The target, a bacterial DUF6398 domain-containing protein, has the sequence: MTSKQKRAVEHNQSGLAFYDSWQIEKAVDAFAAAVSDDPENPEYHLNLTRAYTRGGDYDQAMAALGGYLQTETEGDVAARYEQLFSTGLDDVESNLIEGMKQLDLDLPQIGKAIQMWLEYRIAIGRRPLRTPKPSLWAGALVYAIVKVNFLEIGRSQIVAVFGISERSLKEKYQEIVETLDLMPADYRYFTGEENPLDKLVEAAQLLEQLDRHFQED

The starting design, a minibinder of 70 residues, has the sequence: PSRREERLQRGANIILEYHGKGDEGEPLAKKLLEILASMSDSQFKRLINMYADNPEIKAALEEIYEALKE

Predicted complex (target, then binder):
């Protein structure tokens, strides 16, 4: 391993720590340094893509993804990311739109579910992704939107619409939460307002009102 | 109430006062604490760091974070 390659590994390790702790500007700087020191390593390009995506800089994320595609040698992984440039809906997105309409969810919430699916596919990096049951992924994404926005749609309604089991729904939902580091009232996918703490206080008020309704008599 | 519960309630009350909800009482504070307790360490630290410029709120969140770890 060359001196530059060793520095690139160290920069990438720092970048992952910054990324995991949501210090996104520092993560981007570290991953960019890793790319500069070892530009033929596809993982550093993909991690830079992941950091830009988490930071909401989609123009720079797409530019970094281009560098990933020029360096990636694993054909299956590369092909998965090439599909993000497709102009049509994938099977998960088609299932999302159909099922969310059946649940009477509105266009902003459908848009957030599609955004969440895009960001999940980038956040997993080079880890395997298989979607043999697109309706399972769509159901889990809808459940994540429901939980983030504190909507009154239960698991039983979701499994019925998407034709899936509650156990598989909960397992897939947990994978989404862990991969995206999803938080309650997560402002990336919450349809409310500006400040995360304001959103959490608003959500607490809603839940307290619901509990009061069922306890009063 | 326990010393842990008193620390949690105090932190939540500070946050609620900041949002003009100080008169809402213990039920709202408990719901806020339930939401905060559902967060991972990284999510909670992200929230704390967003209030670096508000020492009172940051300290309240830190107190809640430490009490929840007990």
């Amino acid at each position: 391993m060359t001196s530059k390659q060793k520095r690139a590994v160290e920069h990438n390790q720092s970048g992952l720590a910054f990324y995991d702790s949501w210090q996104i500007e520092k993560a981007v700087d570290a991953f960019a340094a890793a790319v500069s020191d070892d530009p033929e390593n596809p993982e550093y390009h993909l991690n830079l893509t992941r950091a830009y995506t988490r930071g909401g800089d989609y123009d720079q994320a797409m530019a970094a993804l281009g560098g990933y595609l020029q360096t990636e040698t694993e054909g299956d992984v590369a092909a998965r990311y090439e599909q993000l440039f497709s102009t049509g809906l994938d099977d998960v997105e088609s299932n999302l739109i159909e099922g969310m309409k059946q649940l009477d969810l509105d266009l902003p919430q459908i848009g957030k579910a599609i955004q969440m699916w895009l960001e999940y596919r980038i956040a997993i990096g080079r880890r395997p992704l298989r979607t043999p049951k697109p309706s399972l992924w769509a159901g889990a994404l809808v459940y994540a939107i429901v939980k983030v926005n504190f909507l009154e749609i239960g698991r039983s309604q979701i499994v019925a619409v998407f034709g899936i089991s509650e156990r598989s729904l909960k397992e897939k939902y947990q994978e989404i939460v862990e991969t995206l580091d999803l938080m309650p009232a997560d402002y990336r996918y919450f349809t409310g307002e500006e400040n995360p703490l304001d959103k959490l206080v608003e959500a607490a008020q809603l839940l307290e009102q619901l509990d009061r309704h069922f306890q009063e008599d | 109430p326990s010393r842990r519960e008193e620390r949690l309630q105090r932190g939540a009350n500070i946050i609620l006062e900041y949002h003009g909800k100080g008169d809402e009482g213990e039920p709202l504070a408990k719901k806020l604490l339930e939401i905060l307790a559902s967060m991972s360490d990284s999510q909670f630290k992200r929230l704390i760091n967003m209030y670096a410029d508000n020492p009172e709120i940051k300290a309240a969140l830190e107190e809640i974070y430490e009490a929840l770890k007990e």

The site comprises a helical stretch of the target, from Pro196 to Arg212, and loop residues including Trp22, Asp181 to Pro184, Asp186 to Arg188 and Asn195. All structures, and all effects of changes on binding, are computed rather than measured. The starting design cannot be placed reliably on the target. Changes are always to the binder, and each candidate derives from the running best.

The first candidate, with valine in place of Ile35 and tryptophan in place of Arg46, is a poorer predicted binder. Helix 2 loses a little bulk and helix 3 trades a charge for a large ring, but neither design has dependable contacts to explain the result.

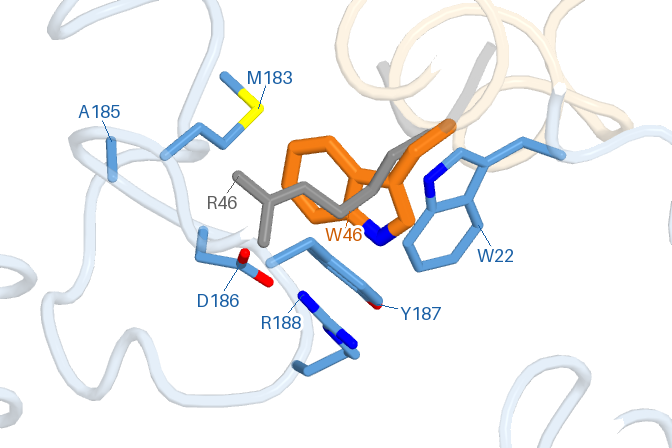
Tryptophan in place of Arg46 near target Trp22 and Asp186, with the old binder overlaid on the new pose (old side chain gray, new orange, target residues blue). Dashes in these pictures mark polar contacts in a single prediction; a bond that most other predictions lack is treated as absent in the text.

Phenylalanine in place of Ile35, leucine in place of Arg46, aspartate in place of Leu47 and glycine in place of Met50 are together computed to be unfavorable. Placement remains uncertain, although glycine and aspartate could plausibly destabilize helix 3.

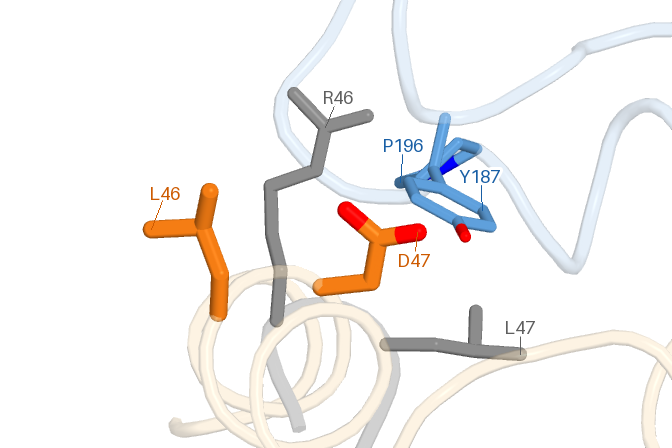
Leucine and aspartate in place of Arg46 and Leu47 near target Tyr187 and Pro196, old binder overlaid.

With alanine in place of Leu16, phenylalanine in place of Leu28, isoleucine in place of Leu32 and leucine in place of Ile57, the design is inferior by the score. Reshaping nonpolar side chains across three helices yields no interpretable interface.

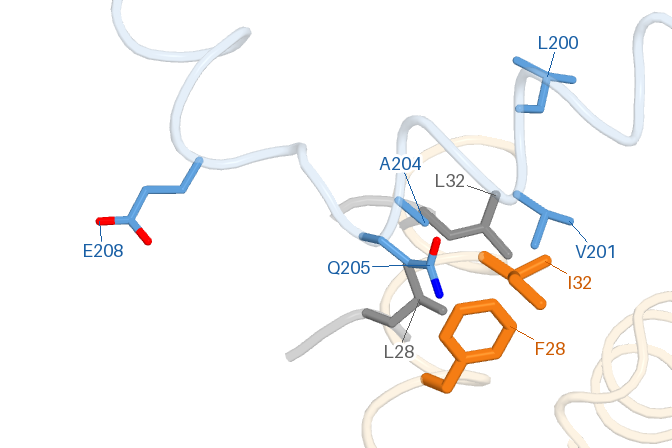
Phenylalanine and isoleucine in place of Leu28 and Leu32 near target Leu200, Val201 and Ala204.

Tyrosine in place of His19, paired with isoleucine in place of Gln43, is predicted to be damaging. Both positions become more hydrophobic, yet the binder still finds no definite position.

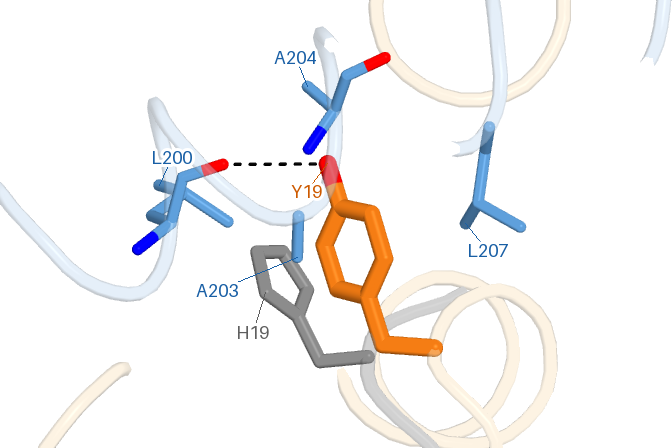
Tyrosine in place of His19 near target Leu200 and Leu207, old binder overlaid.

A candidate with glutamate in place of Pro27, alanine in place of Ser38, serine in place of Gln43 and aspartate in place of Asn54 is a poorer predicted binder. Added negative charge might suit this acidic site badly, though no reliable contacts confirm that.

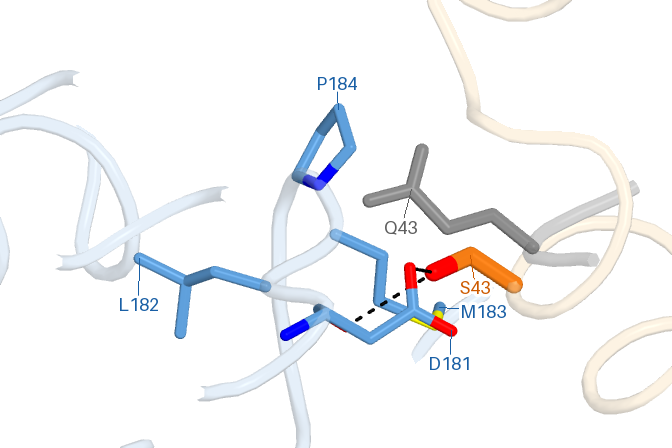
Serine in place of Gln43 near target Leu182 and Met183.

Asparagine in place of His19, lysine in place of both Leu28 and Arg46, and arginine in place of Tyr51 are computed to be unfavorable. Two largely hydrophobic side chains become charged, and the binding mode stays unresolved.

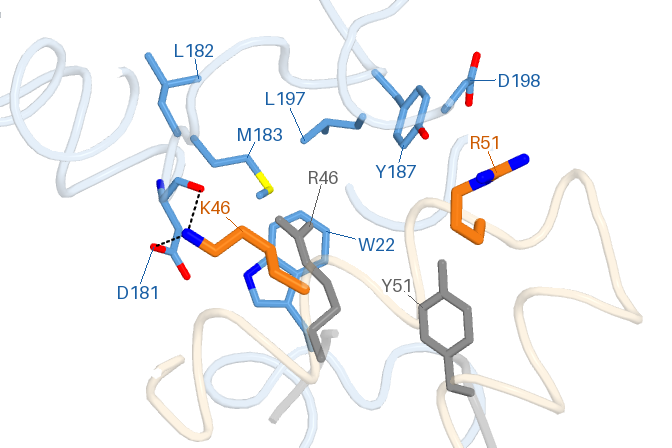
Lysine and arginine in place of Arg46 and Tyr51 near target Met183 and Leu197.

Putting leucine in place of Ser38 and valine in place of Ile57 is predicted to be damaging. Helix 2 gains nonpolar bulk and helix 4 loses some, but without a credible complex the cause is unclear.

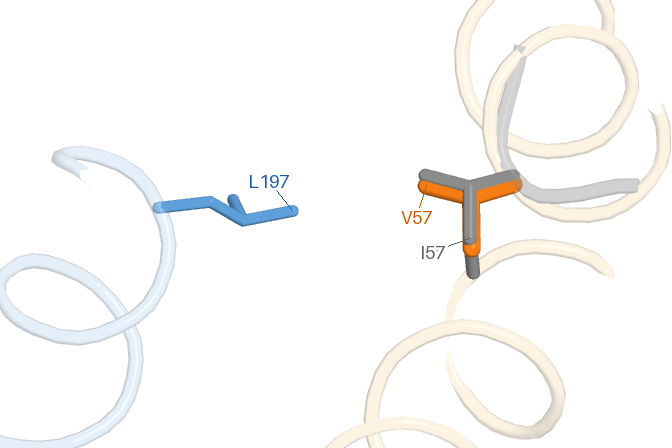
Valine in place of Ile57 near target Leu197, old binder overlaid.

With valine in place of Ile14 and phenylalanine in place of Met50, the candidate is far superior by the score and becomes the running best. The binder now adopts a well-defined position, with its Phe50, on helix 3, against target Tyr187, Asn195 and Pro196. A rigid aromatic ring may fit the tyrosine and proline rings better than flexible methionine does. Binder Val14 makes no lasting target contact, so Phe50 is the likelier contributor, although the two changes are not separated.

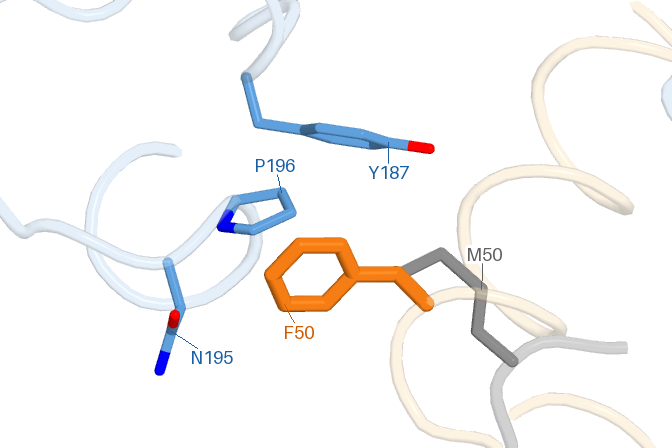
Phenylalanine in place of Met50 near target Tyr187, Asn195 and Pro196.

Serine in place of Ile15, isoleucine in place of Lys31, glutamine in place of Ile35 and tryptophan in place of Ile57 give a poorer predicted binder, which sits differently on the target. Position 31 gives up a salt bridge with target Asp211 and instead meets Phe150, while position 35 leaves target Ala203, Ala204 and Leu207 for Pro184. Position 15 loses target Leu197. The new Trp57 lies against that leucine and hydrogen-bonds to target Asp198, apparently too little compensation for displacing helix 2.

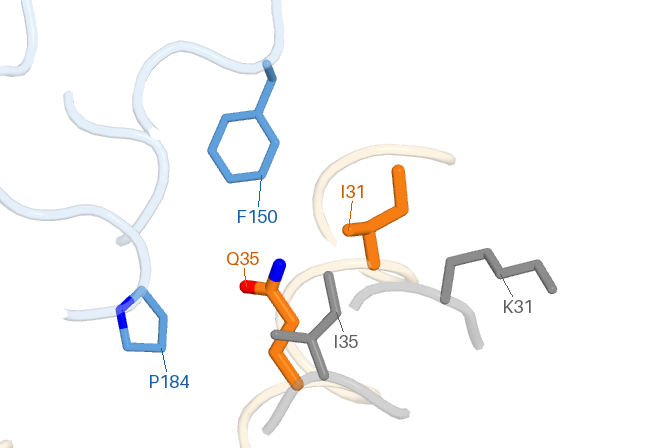
Isoleucine and glutamine in place of Lys31 and Ile35 near target Phe150 and Pro184, old binder overlaid.

Phenylalanine in place of Tyr18, serine in place of His19, leucine in place of Met39 and arginine in place of Gln43 are computed to be strongly unfavorable. In the running best, His19 touches target Leu197 and Val201 and hydrogen-bonds to Asp198, Met39 covers target Pro184, and Gln43 bonds to the backbone of target Leu182. The candidate cannot be placed reliably, perhaps because several contacts are disturbed at once.

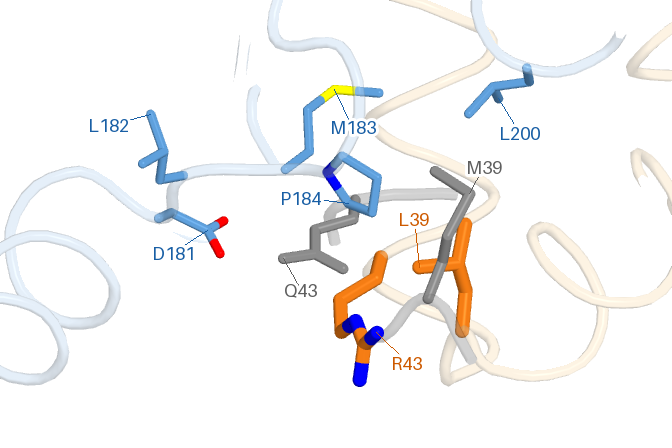
Arginine and leucine in place of Gln43 and Met39 near target Met183 and Pro184, overlaid on the earlier pose.

Combining arginine in place of Leu28, methionine in place of Lys31, glycine in place of Ser42 and lysine in place of Arg46 is predicted to be severely damaging. Beforehand, Leu28 rests on target Ala204 and Gln205, Ser42 hydrogen-bonds to target Asp181, and Lys31 and Arg46 pair with target Asp211 and Asp186. Afterward no clear interface remains, possibly because methionine and glycine cannot supply those polar side-chain interactions.

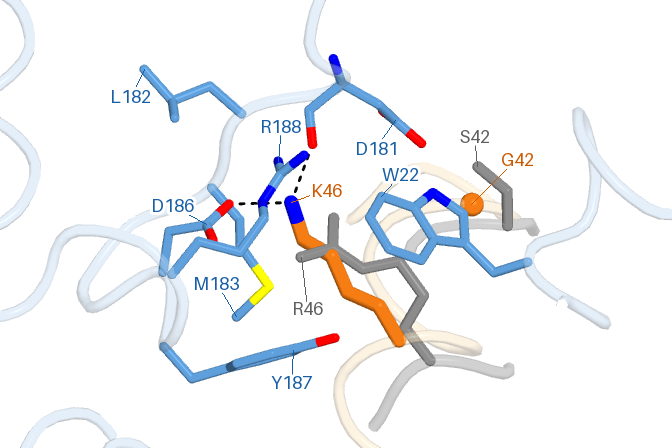
Lysine and glycine in place of Arg46 and Ser42 near target Asp181 and Asp186.

Glycine in place of Arg46 with phenylalanine in place of Leu47 makes a much poorer predicted binder, of uncertain placement. Besides its salt bridge, Arg46 lies against target Trp22 and Met183 and bonds to the backbone of Asp181, roles that require a side chain. Leu47 fits among target Met183, Pro196 and Leu197, where a ring may be too bulky.

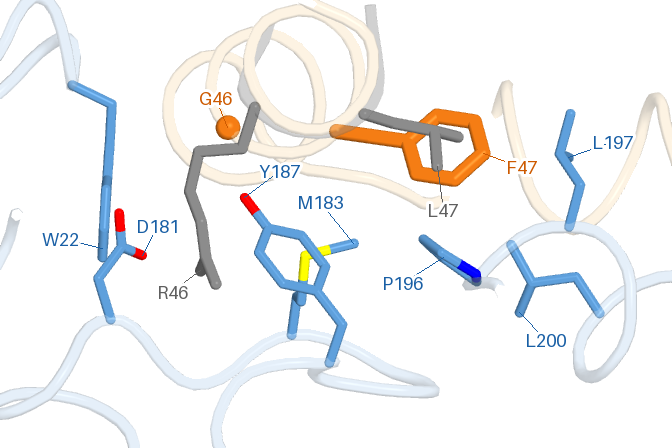
Glycine and phenylalanine in place of Arg46 and Leu47 near target Trp22, Met183 and Pro196, overlaid on the earlier pose.

Alanine in place of Gln43, valine in place of Leu61, aspartate in place of Glu63 and asparagine in place of Lys69 are predicted to be advantageous, and all four enter the running best. Ala43 loses the hydrogen bond to target Leu182 but still touches Met183. Val61 only grazes target Leu197, which leucine contacts more fully, and positions 63 and 69 have no persistent target partner. The contacts do not explain the gain, though alanine's preference for helices may contribute.

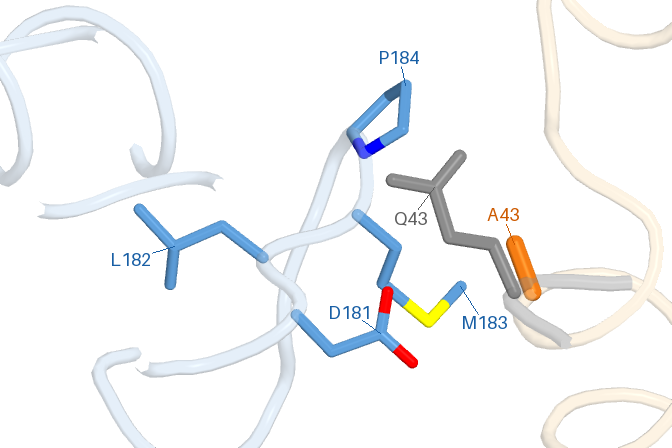
Alanine in place of Gln43 near target Leu182 and Met183.

With serine in place of both His19 and Ala43, the design is far inferior by the score. Ser19 keeps the hydrogen bond to target Asp198 and the contact with Val201, but no longer reaches Leu197. Ser43 still meets target Met183, and binder Lys21 gains a contact with target Val201. Histidine's ring may therefore matter beyond its hydrogen bond, although serine could also weaken helix 3.

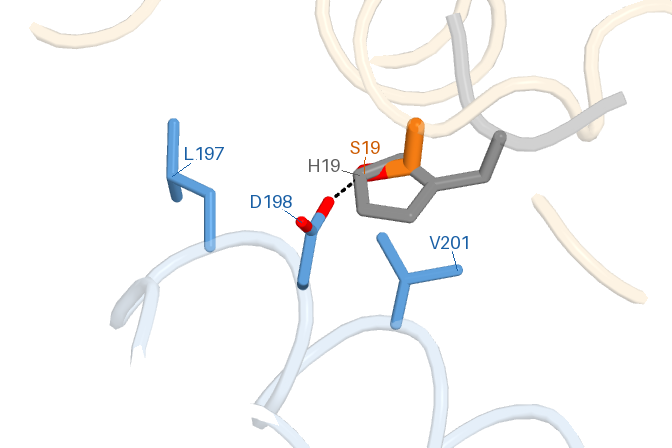
Serine in place of His19 near target Leu197, Asp198 and Val201.

Phenylalanine in place of Leu28, alanine in place of Ser40, asparagine in place of Ser42 and glutamate in place of Arg46 are computed to be highly unfavorable, and the binding mode becomes indeterminate. Glutamate brings negative charge to where arginine pairs with target Asp186, making repulsion a plausible cause. Disturbing the bond from Ser42 to target Asp181, or crowding target Ala204 from position 28, may add to it.

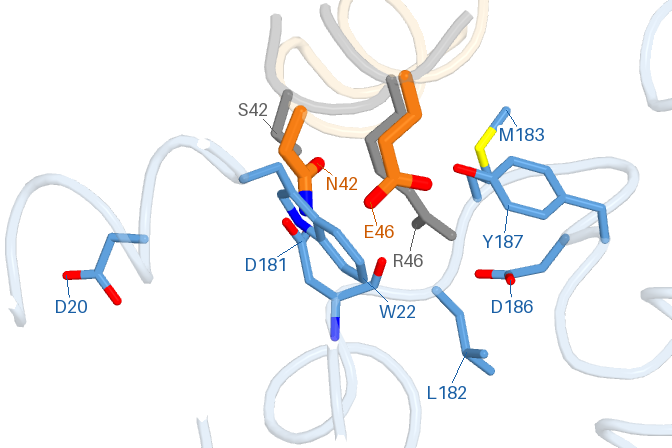
Glutamate and asparagine in place of Arg46 and Ser42 near target Asp181 and Asp186, overlaid on the earlier pose.

A candidate carrying lysine in place of Leu32 and histidine in place of Tyr51 is a far poorer predicted binder, with no settled position. Leu32 ordinarily contacts target Leu200 and Val201, a nonpolar patch unlikely to welcome a charge. Tyr51 spans target Asn195, Pro196 and Leu197 and hydrogen-bonds to the Leu197 backbone, which the shorter histidine may not reach.

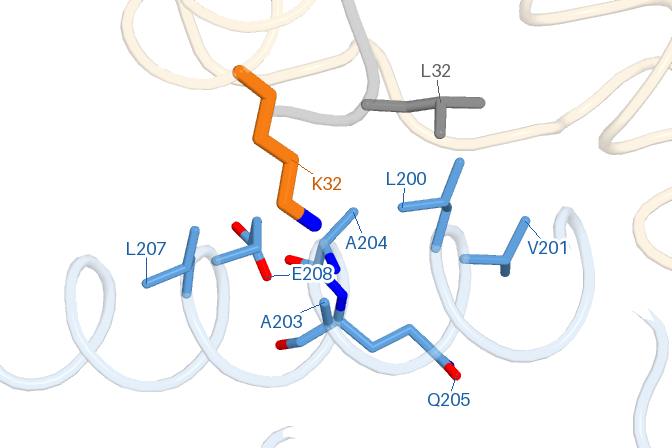
Lysine in place of Leu32 near target Leu200 and Val201, overlaid on the earlier pose.

Glutamine in place of His19, alanine in place of Pro27, phenylalanine in place of Met39 and methionine in place of Phe50 are predicted to be severely damaging. No trustworthy complex emerges. The rings at positions 19 and 50 are gone, and the residues facing target Glu208 and Pro184 are altered. The result is consistent with an important role for Phe50 but does not isolate it.

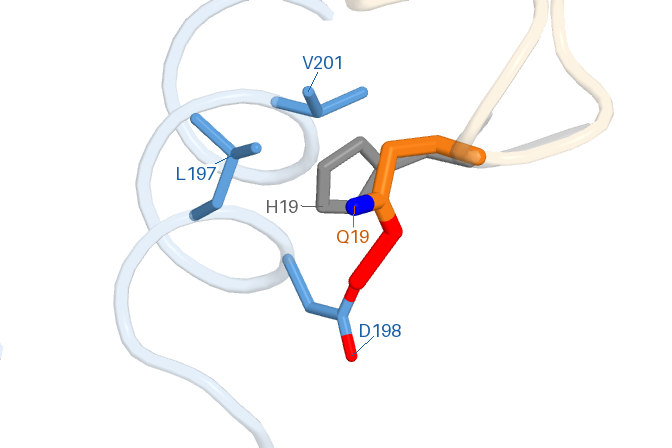
Glutamine in place of His19 near target Leu197, Asp198 and Val201.

The best design overall, a far better predicted binder than the start, carries Val14, Ala43, Phe50, Val61, Asp63 and Asn69: PSRREERLQRGANVILEYHGKGDEGEPLAKKLLEILASMSDSAFKRLINFYADNPEIKAAVEDIYEALNE

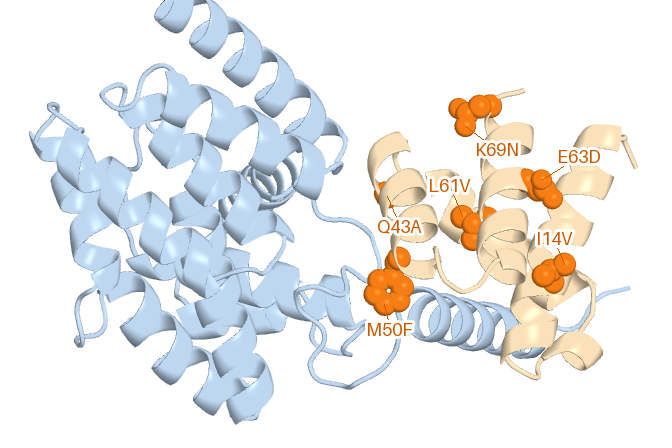
The final complex, with the target pale blue, the binder pale orange and side chains that differ from the start as orange spheres.

The predictions favor a binder with a hydrophobic face edged by polar contacts. On helix 3, this means aromatic residues at positions 50 and 51 around target Asn195 and Pro196, with leucine at 47 and a small alanine at 43 against target Met183. On helix 2, aliphatic side chains at 28, 32 and 35 cover the target helix from Leu200 to Leu207, while methionine at 39, in the following loop, meets target Pro184. The favored polar residues are histidine at 19, lysine at 31, serine at 42 and arginine at 46, facing target Asp198, Asp211, Asp181 and Asp186 respectively.

The predictions disfavor designs that put charge into the hydrophobic face, shrink position 19, replace Arg46 or introduce glycine into helix 3. Because every candidate combines several changes, each of these preferences remains an inference.